Q: The target is a YbaB/EbfC family nucleoid-associated protein from a Candidatus Dojkabacteria bacterium, possibly just one domain of it. Its sequence: MGIMNVPKAMYKAQQAKKQMSKIQVAGTSGSVSILMNGLNEIVEIEIDEEGLTDSDTISRDEFEKILKKLKDQFKNAMSDAKEQLEKEMMNSANLDDIKEMLGL

The starting binder is a nanobody: EVQLLESGGGLVQPGGSLRLSCAASGRTDRIIWMAWFRQAPGKERELVSEINRGGTTKYADSVKGRFTISRDNSKNTLYLQMNSLKPEDTAVYYCNALSYSGLGFQLYWGQGTLVTVSS

The two are predicted to dock like this:
């Protein structure tokens, strides 16, 4: 049946989860930056608009090129963020919180 | 995906020794922590020994000085050397691995290997 001191066990798991949410890493590609936390959640997305164009106006063709560029940059920034988070999770510093969150 | 296969259990007299092995296969490069657990009949599963990615080990008080956990990264195999065995060490021993990937944390368990210490 398992370990049933439910309020105490839930409290410890919640505190460990809270500590994991404070771990943050960033992935970047071109103009896009994505901030992720230790719970594998996206915390913030930033786009540097000046890195996409210097002009006050753009043609329809330029707009379509910028959109395609952004889509690729989002994909790459997300991959980079996940890679940074994997590196952080491979670090032993967080292991006790991870174990507590998982009931180990 | 990680698969764990334990071996080395058996029947041994008190004071004897056994070495358990746990062969890991699959995506083992993502493993951040491995451990041995045991479960005796009628008792809850308990952590026996653990090793993190950096090689730091810990032991339950009941086995300190008698058991040694180690890992051979070239063979992706976790070991538990059990010396000075006592009847209370009788249990099914399970290998456990924790990994992390882009999908989050994953726990893997072997099927277990029985250790019986009988006078």

Where do they meet?

A: At a largely hydrophobic site on the target: helical residues Leu85, Glu86, Met89, Met90, Asn91, Leu95, Ile98, Lys99 and Leu102, plus loop residues Asn40, Ala93 and Leu104. All structures and binding outcomes here are computed, not measured. Numbering runs sequentially along each chain, with no antibody scheme. Every mutation is in the nanobody, and each round is compared with the template, the best design so far.

Q: Round 1 makes Ile32Arg and Trp33Tyr in CDR1, and Asn52Asp in CDR2. Is this predicted to be the better binder?

A: Yes, predicted better, and it becomes the template. Ile32 only rested against the target's Met90. Arg32 keeps that contact, reaches Leu95 and hydrogen-bonds to the backbone of Met89, Met90 and Ala93. Tyr33 retains the target's Leu95 and Lys99 but loses Leu104, while position 52 stays marginal. Arginine's bonds are a plausible cause, though the mutations arrive together.

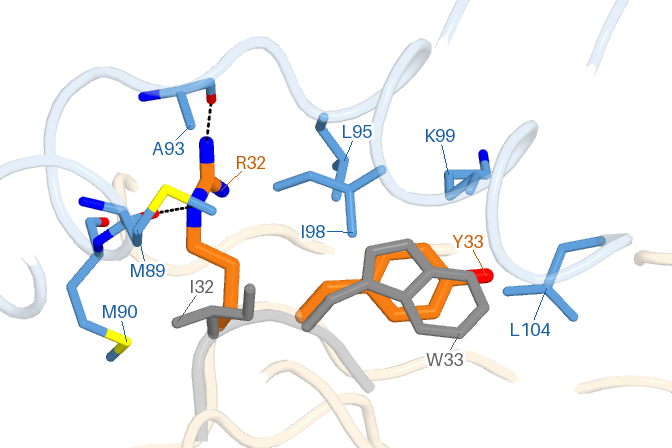
Ile32Arg and Trp33Tyr, old side chains gray and new ones orange, with target residues including Met89, Met90, Ala93 and Leu95 in blue. Throughout, dashed lines are the polar contacts of just the one model drawn; a bond that most other predictions lack is treated as absent in the text.

Q: Round 2 combines Tyr33Phe, Glu50Gly and Phe105Leu. Which is expected to bind more tightly, variant or template?

A: The template, by far. The variant cannot be placed reliably, so its contacts are unknown. It removes Tyr33's hydroxyl, the salt bridge from CDR2's Glu50 to the target's Lys99, and the CDR3 ring lying against the target's Met89 and Ile98. Any of these could matter.

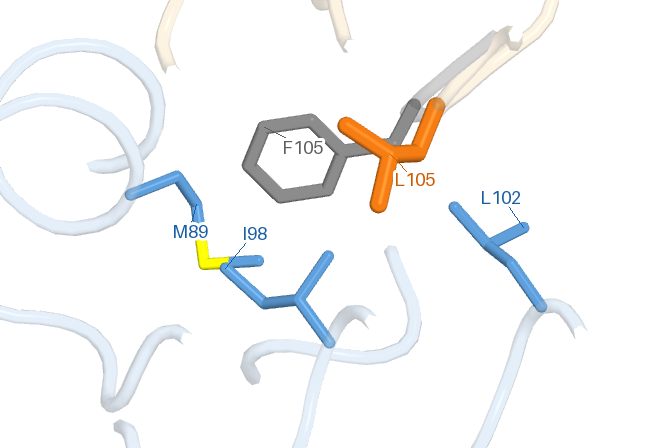
Phe105Leu overlaid on the template's pose, near target Met89, Ile98 and Leu102.

Q: Do Arg30Lys and Phe105Met, in round 3, bring stronger predicted binding?

A: No, it weakens sharply, and no dependable pose emerges. In the template, CDR1's Arg30 forms a salt bridge with the target's Glu86. Lysine keeps the charge and methionine keeps position 105 hydrophobic, yet this conservative-looking pair is not tolerated.

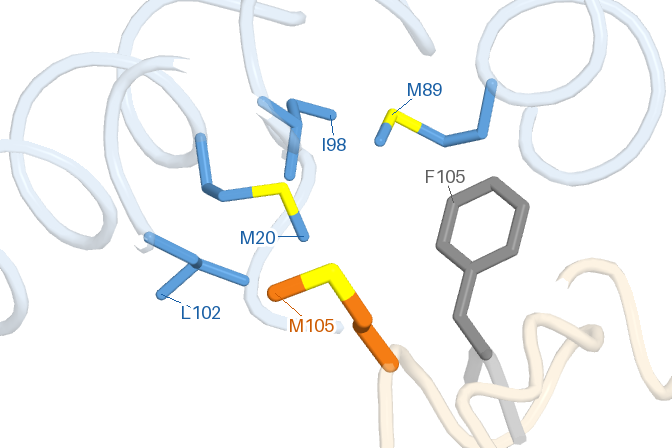
Phe105Met near target Met20, Met89, Ile98 and Leu102.

Q: Round 4 brings Asp29Ser, Arg30Gly and Arg32Leu. Is modelled binding impaired?

A: Yes, severely. Gly30 loses the salt bridge to the target's Glu86. Leu32 still touches Met90, but its side chain cannot hydrogen-bond to the target's backbone. Position 29 only grazes Met90 either way, so the lost arginines are the likelier causes.

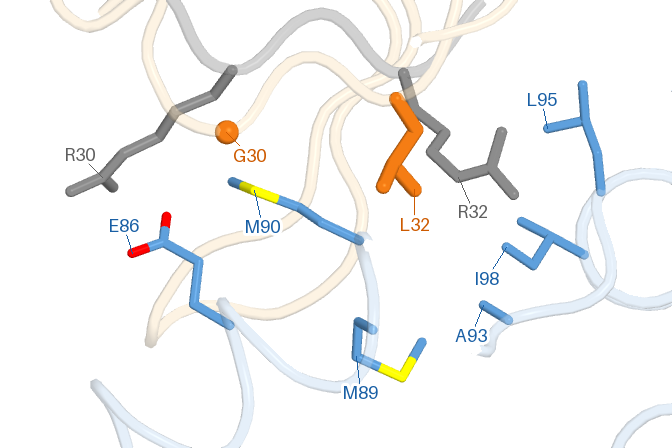
Arg32Leu and Arg30Gly with target Glu86, Met89, Met90 and Ala93.

Q: Rate round 5, with Arg32Tyr, Glu50Phe and Leu98Asp: helps, hurts or neutral?

A: It hurts the prediction badly, leaving the pose uncertain. Arg32's bonding group and Glu50's charge both go. In CDR3, aspartate replaces a leucine that sat against the target's Ile98, and burying a charge there would probably be costly.

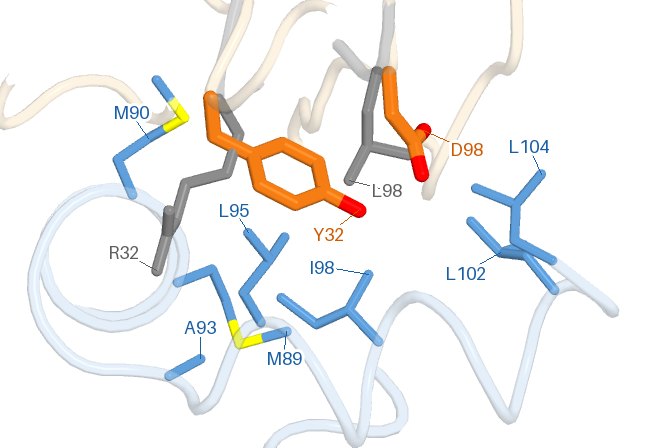
Arg32Tyr and Leu98Asp overlaid on the template's pose, near target Met90, Ala93, Ile98 and Leu102.

Q: With Glu50Val and Asn96Tyr, does the round 6 variant hold the target more tightly?

A: Seemingly not; its predicted grip loosens greatly, with no settled pose. Valine cannot pair with the target's Lys99, and tyrosine adds bulk where CDR3's Asn96 just brushed the target's Leu104. Either lost charge or crowding could be responsible.

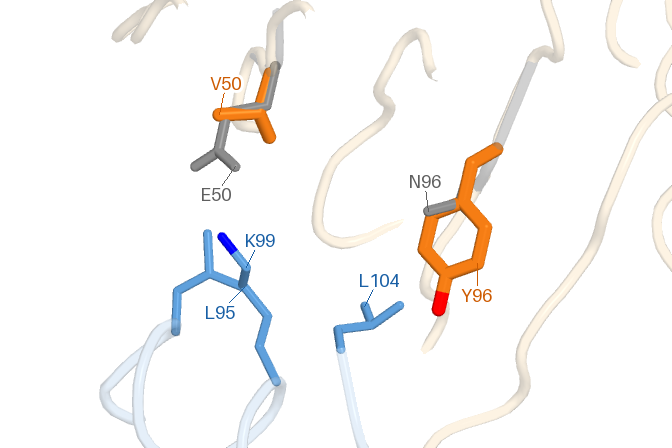
Glu50Val and Asn96Tyr overlaid on the template's pose, with target Leu95, Lys99 and Leu104.

Q: Round 7 is the reversion Arg32Ile alone. Is it predicted to bind better?

A: No, far worse. Ile32 keeps the target's Met90 but gives up Leu95 and the backbone hydrogen bonds, and new hydrophobic contacts from CDR3 do not compensate. This isolates Arg32's importance. Its long side chain probably suits the spot because it offers nonpolar surface while donating hydrogen bonds to exposed carbonyls.

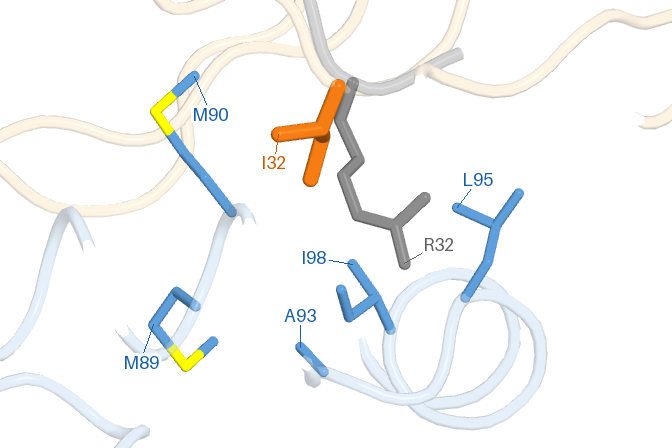
Arg32Ile with target Met89, Met90, Ala93 and Leu95.

Q: Round 8 is Phe105Met alone. Which is predicted tighter, variant or template?

A: The template, by a wide margin, and the variant's placement is unreliable. A flexible chain apparently cannot replace the rigid, flat ring against the target's Met89 and Ile98. This mutation would suffice to explain round 3.

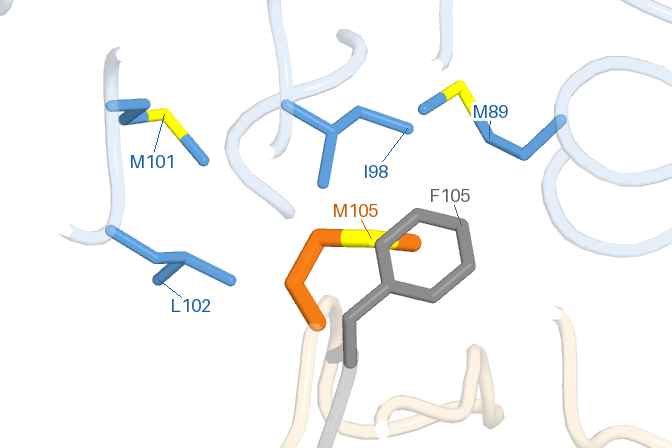
Phe105Met with target Met89, Ile98, Met101 and Leu102.

Q: Round 9 pairs Arg30Lys with Asn96Val. Does stronger binding result?

A: Yes, stronger binding is predicted, and both mutations enter the template. Lys30 preserves the salt bridge to the target's Glu86. Val96 makes no consistent target contact, but the nanobody's framework Phe37 now meets the target's Leu104. Valine may make that corner more hydrophobic, though neither mutation is tested alone.

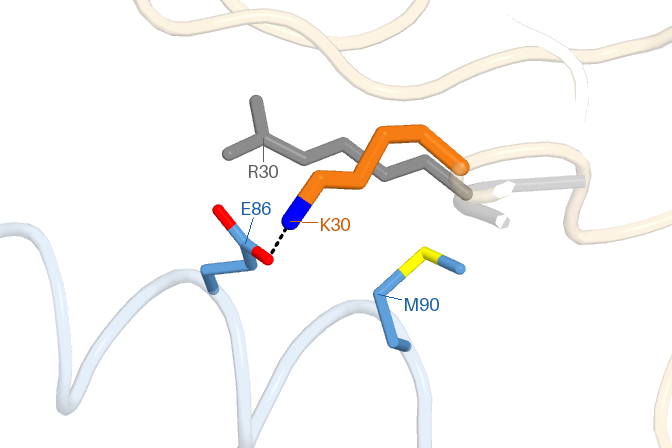
Arg30Lys with target Glu86 and Met90.

Q: Is predicted binding impaired by round 10's Lys30Ser, Tyr33Trp and Phe105Leu?

A: Yes, heavily. Ser30 loses the salt bridge to the target's Glu86, although the nanobody's Arg27 picks one up. Trp33 adds the target's Leu104, and Leu105 trades Met89 for Leu102. The nanobody's Lys58 also approaches the target's Lys99, a like charge. The gains apparently cannot offset the losses and repulsion.

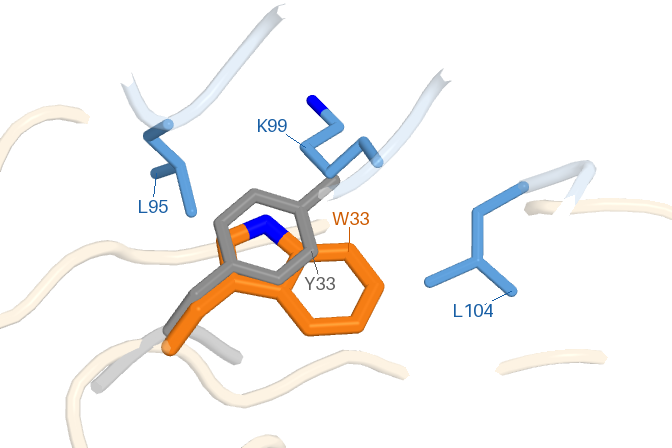
Tyr33Trp with target Leu95, Lys99 and Leu104.

Q: How does round 11 rate, with Arg32Lys, Gly102Asn and Phe105Ile?

A: It hurts greatly in the prediction, which yields no trustworthy pose. Lysine keeps Arg32's charge but lacks its broad hydrogen-bonding head. Asparagine may restrict CDR3 where Gly102's backbone bonded to the target's Asn40, and isoleucine removes the ring at 105. Their effects cannot be separated.

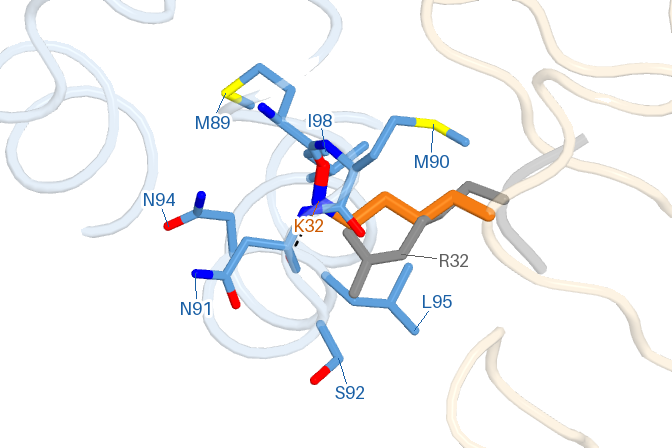
Arg32Lys with target Met89, Met90, Asn91 and Leu95.

Q: Round 12 has Lys30Arg, Tyr100Asn and Phe105Ile. Does it hold on more tightly?

A: Seemingly not; the modelled grip is far looser and the pose unresolved. CDR3's Tyr100 covered the target's Glu86, Met89 and Met90, which small, polar asparagine is unlikely to manage. Arg30 served in earlier templates, so suspicion falls mainly on the lost rings.

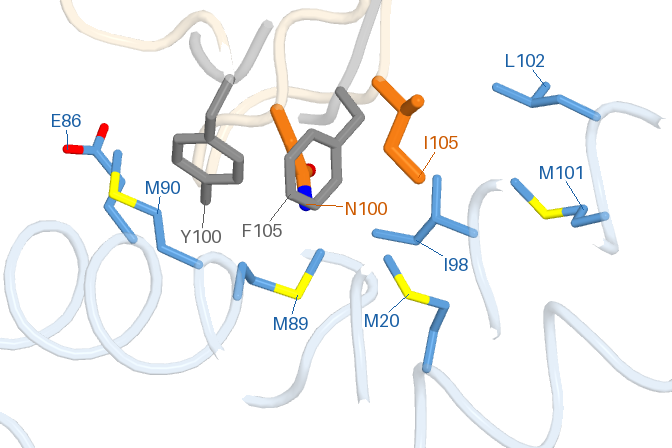
Phe105Ile and Tyr100Asn near target Glu86, Met89, Met90 and Ile98.

Q: Is round 13, with Lys58Arg, Tyr100Glu and Leu103Gly, predicted to be the better binder?

A: No, predicted much worse, without a credible placement. Lys58 in CDR2 and Leu103 in CDR3 only skimmed the target's Asp96 and Asn40, respectively. Glu100 is the likeliest culprit, since it replaces a ring with a negative charge near the target's Glu86.

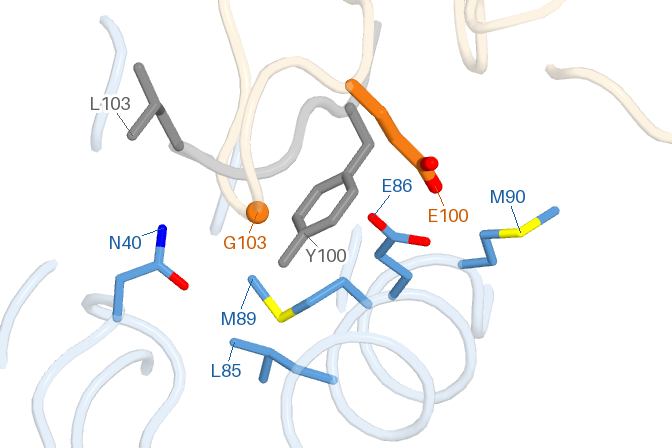
Tyr100Glu and Leu103Gly near target Asn40, Glu86, Met89 and Met90.

Q: Round 14 is Leu98Ile. Which should bind more tightly, variant or template?

A: The variant is predicted to, and becomes the template. Both side chains contact the target's Ile98 and Leu102, so the differences lie elsewhere: Val96 gains the target's Leu104 and Phe105 gains Leu102, while Arg32 loses Leu95. Isoleucine's branching near the backbone may help its hydrophobic neighbors settle.

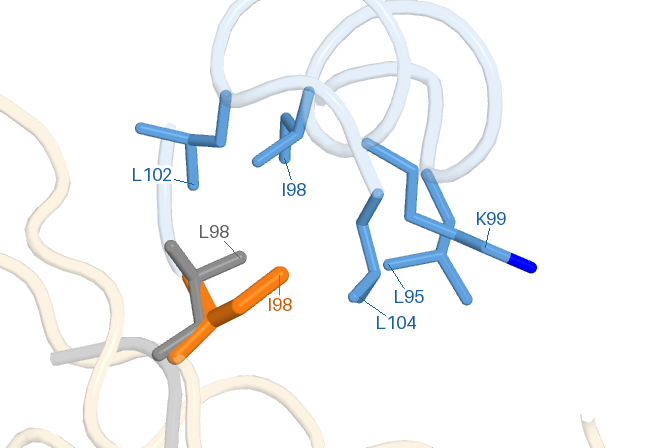
Leu98Ile with target Leu95, Ile98, Leu102 and Leu104.

Q: Does Phe105Tyr, in round 15, strengthen predicted binding?

A: No, it weakens. Tyr105 keeps the target's Met89, Ile98 and Leu102, and even adds a hydrogen bond to Met89's backbone, so the contacts do not explain the result. Perhaps that bond fails to repay the cost of taking a hydroxyl out of water.

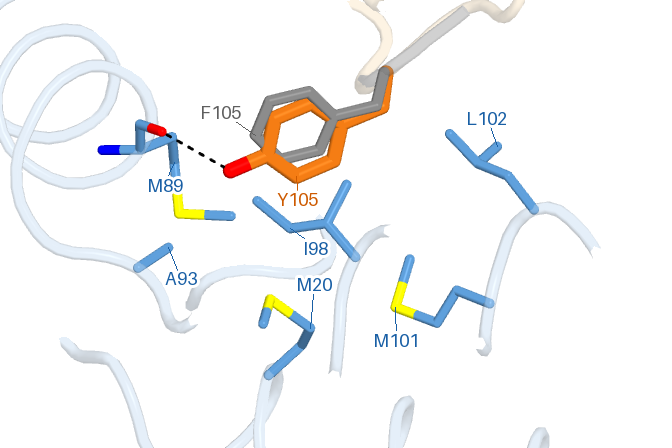
Phe105Tyr with target Met89, Ala93, Ile98 and Leu102.

Q: Is binding impaired by Leu103Asn in round 16?

A: No, it is predicted to be preserved, and the template stays. Leu103 grazes the target's Asn40, while Asn103 grazes Asn40 and Lys82. Such a peripheral position seems to accept either a hydrophobic or a polar side chain.

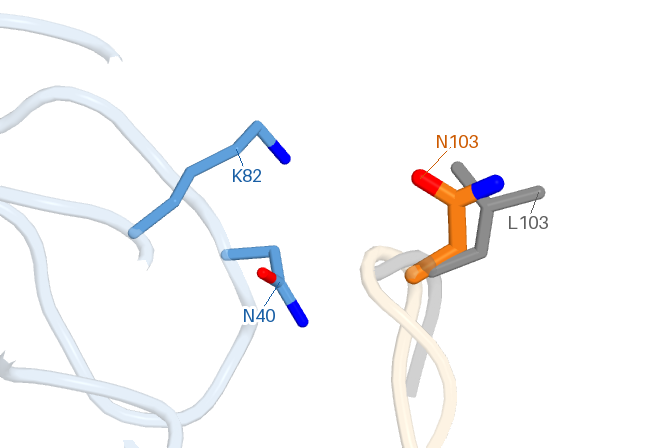
Leu103Asn with target Asn40 and Lys82.

Q: Rate round 17: Asp29Tyr, Tyr100Gly and Phe105Trp.

A: It hurts predicted binding severely, and the arrangement is uncertain. Glycine removes Tyr100's cover over the target's Glu86, Met89 and Met90. Tryptophan stays aromatic but may be too large for Phe105's place, and Tyr29 adds bulk at a marginal position. None can be blamed individually.

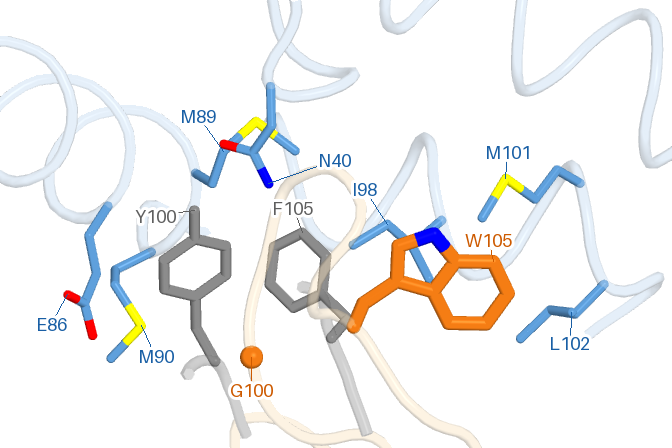
Phe105Trp and Tyr100Gly near target Glu86, Met89, Met90 and Ile98.

Q: Round 18 makes Arg53Asp and Ile98Ala. Does this variant hold on more tightly?

A: Seemingly not; its predicted grip loosens. CDR2's Arg53 lay against the target's Met90, which Asp53 scarcely reaches. Ala98 loses the target's Ile98 and only brushes Leu102. Arg32's bond to Met90 and other neighboring contacts go too. Despite some new ones, the shorter side chains probably leave the hydrophobic surface less covered.

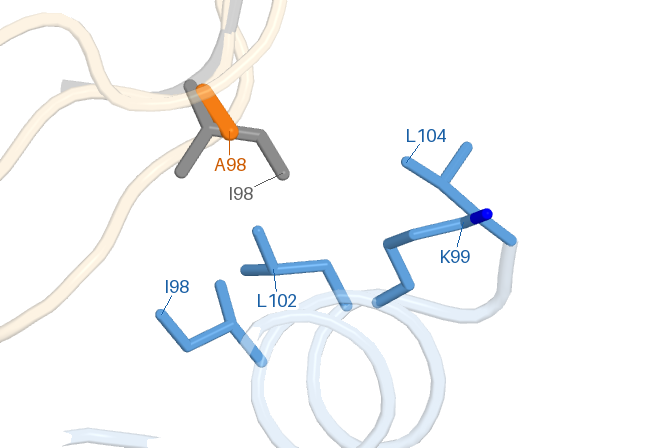
Ile98Ala with target Ile98, Lys99, Leu102 and Leu104.

Q: Which design is best overall?

A: The round 14 design, carrying Arg30Lys, Ile32Arg, Trp33Tyr, Asn52Asp, Asn96Val and Leu98Ile. It is predicted to bind far better than the start, with moderate confidence in the interface. Its sequence: EVQLLESGGGLVQPGGSLRLSCAASGRTDKIRYMAWFRQAPGKERELVSEIDRGGTTKYADSVKGRFTISRDNSKNTLYLQMNSLKPEDTAVYYCVAISYSGLGFQLYWGQGTLVTVSS

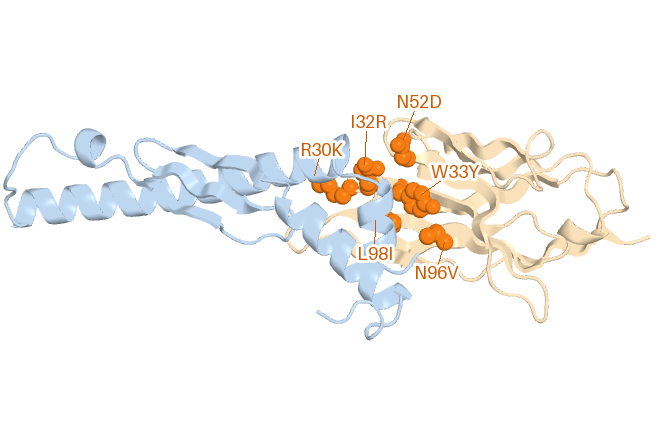
The final complex, target pale blue and binder pale orange, with side chains that differ from the start as orange spheres.

Q: What does this target want from a binder?

A: The predictions favor close hydrophobic packing bordered by polar anchors. The firmest evidence is for Arg32, bonding to the backbone of the target's Met89, Met90 and Ala93, and Phe105, against its Met89, Ile98 and Leu102. At binder position 98, isoleucine is favored over leucine.

Other preferences are less certain, resting on contacts and combined mutations. They include a positive residue at 30 for the target's Glu86, Glu50 for its Lys99, Tyr33 over its Leu95 and Lys99, and Tyr100 and Arg53 over its Met90. The nanobody's Phe37, Val96, Leu107 and Trp109 surround the target's Leu104 with nonpolar surface, while position 103 has some latitude.

The predictions argue against replacing Arg32 or Phe105, even with similar residues. More tentatively, they disfavor removing the charges at 30 and 50, or putting small or acidic side chains at 98 and 100.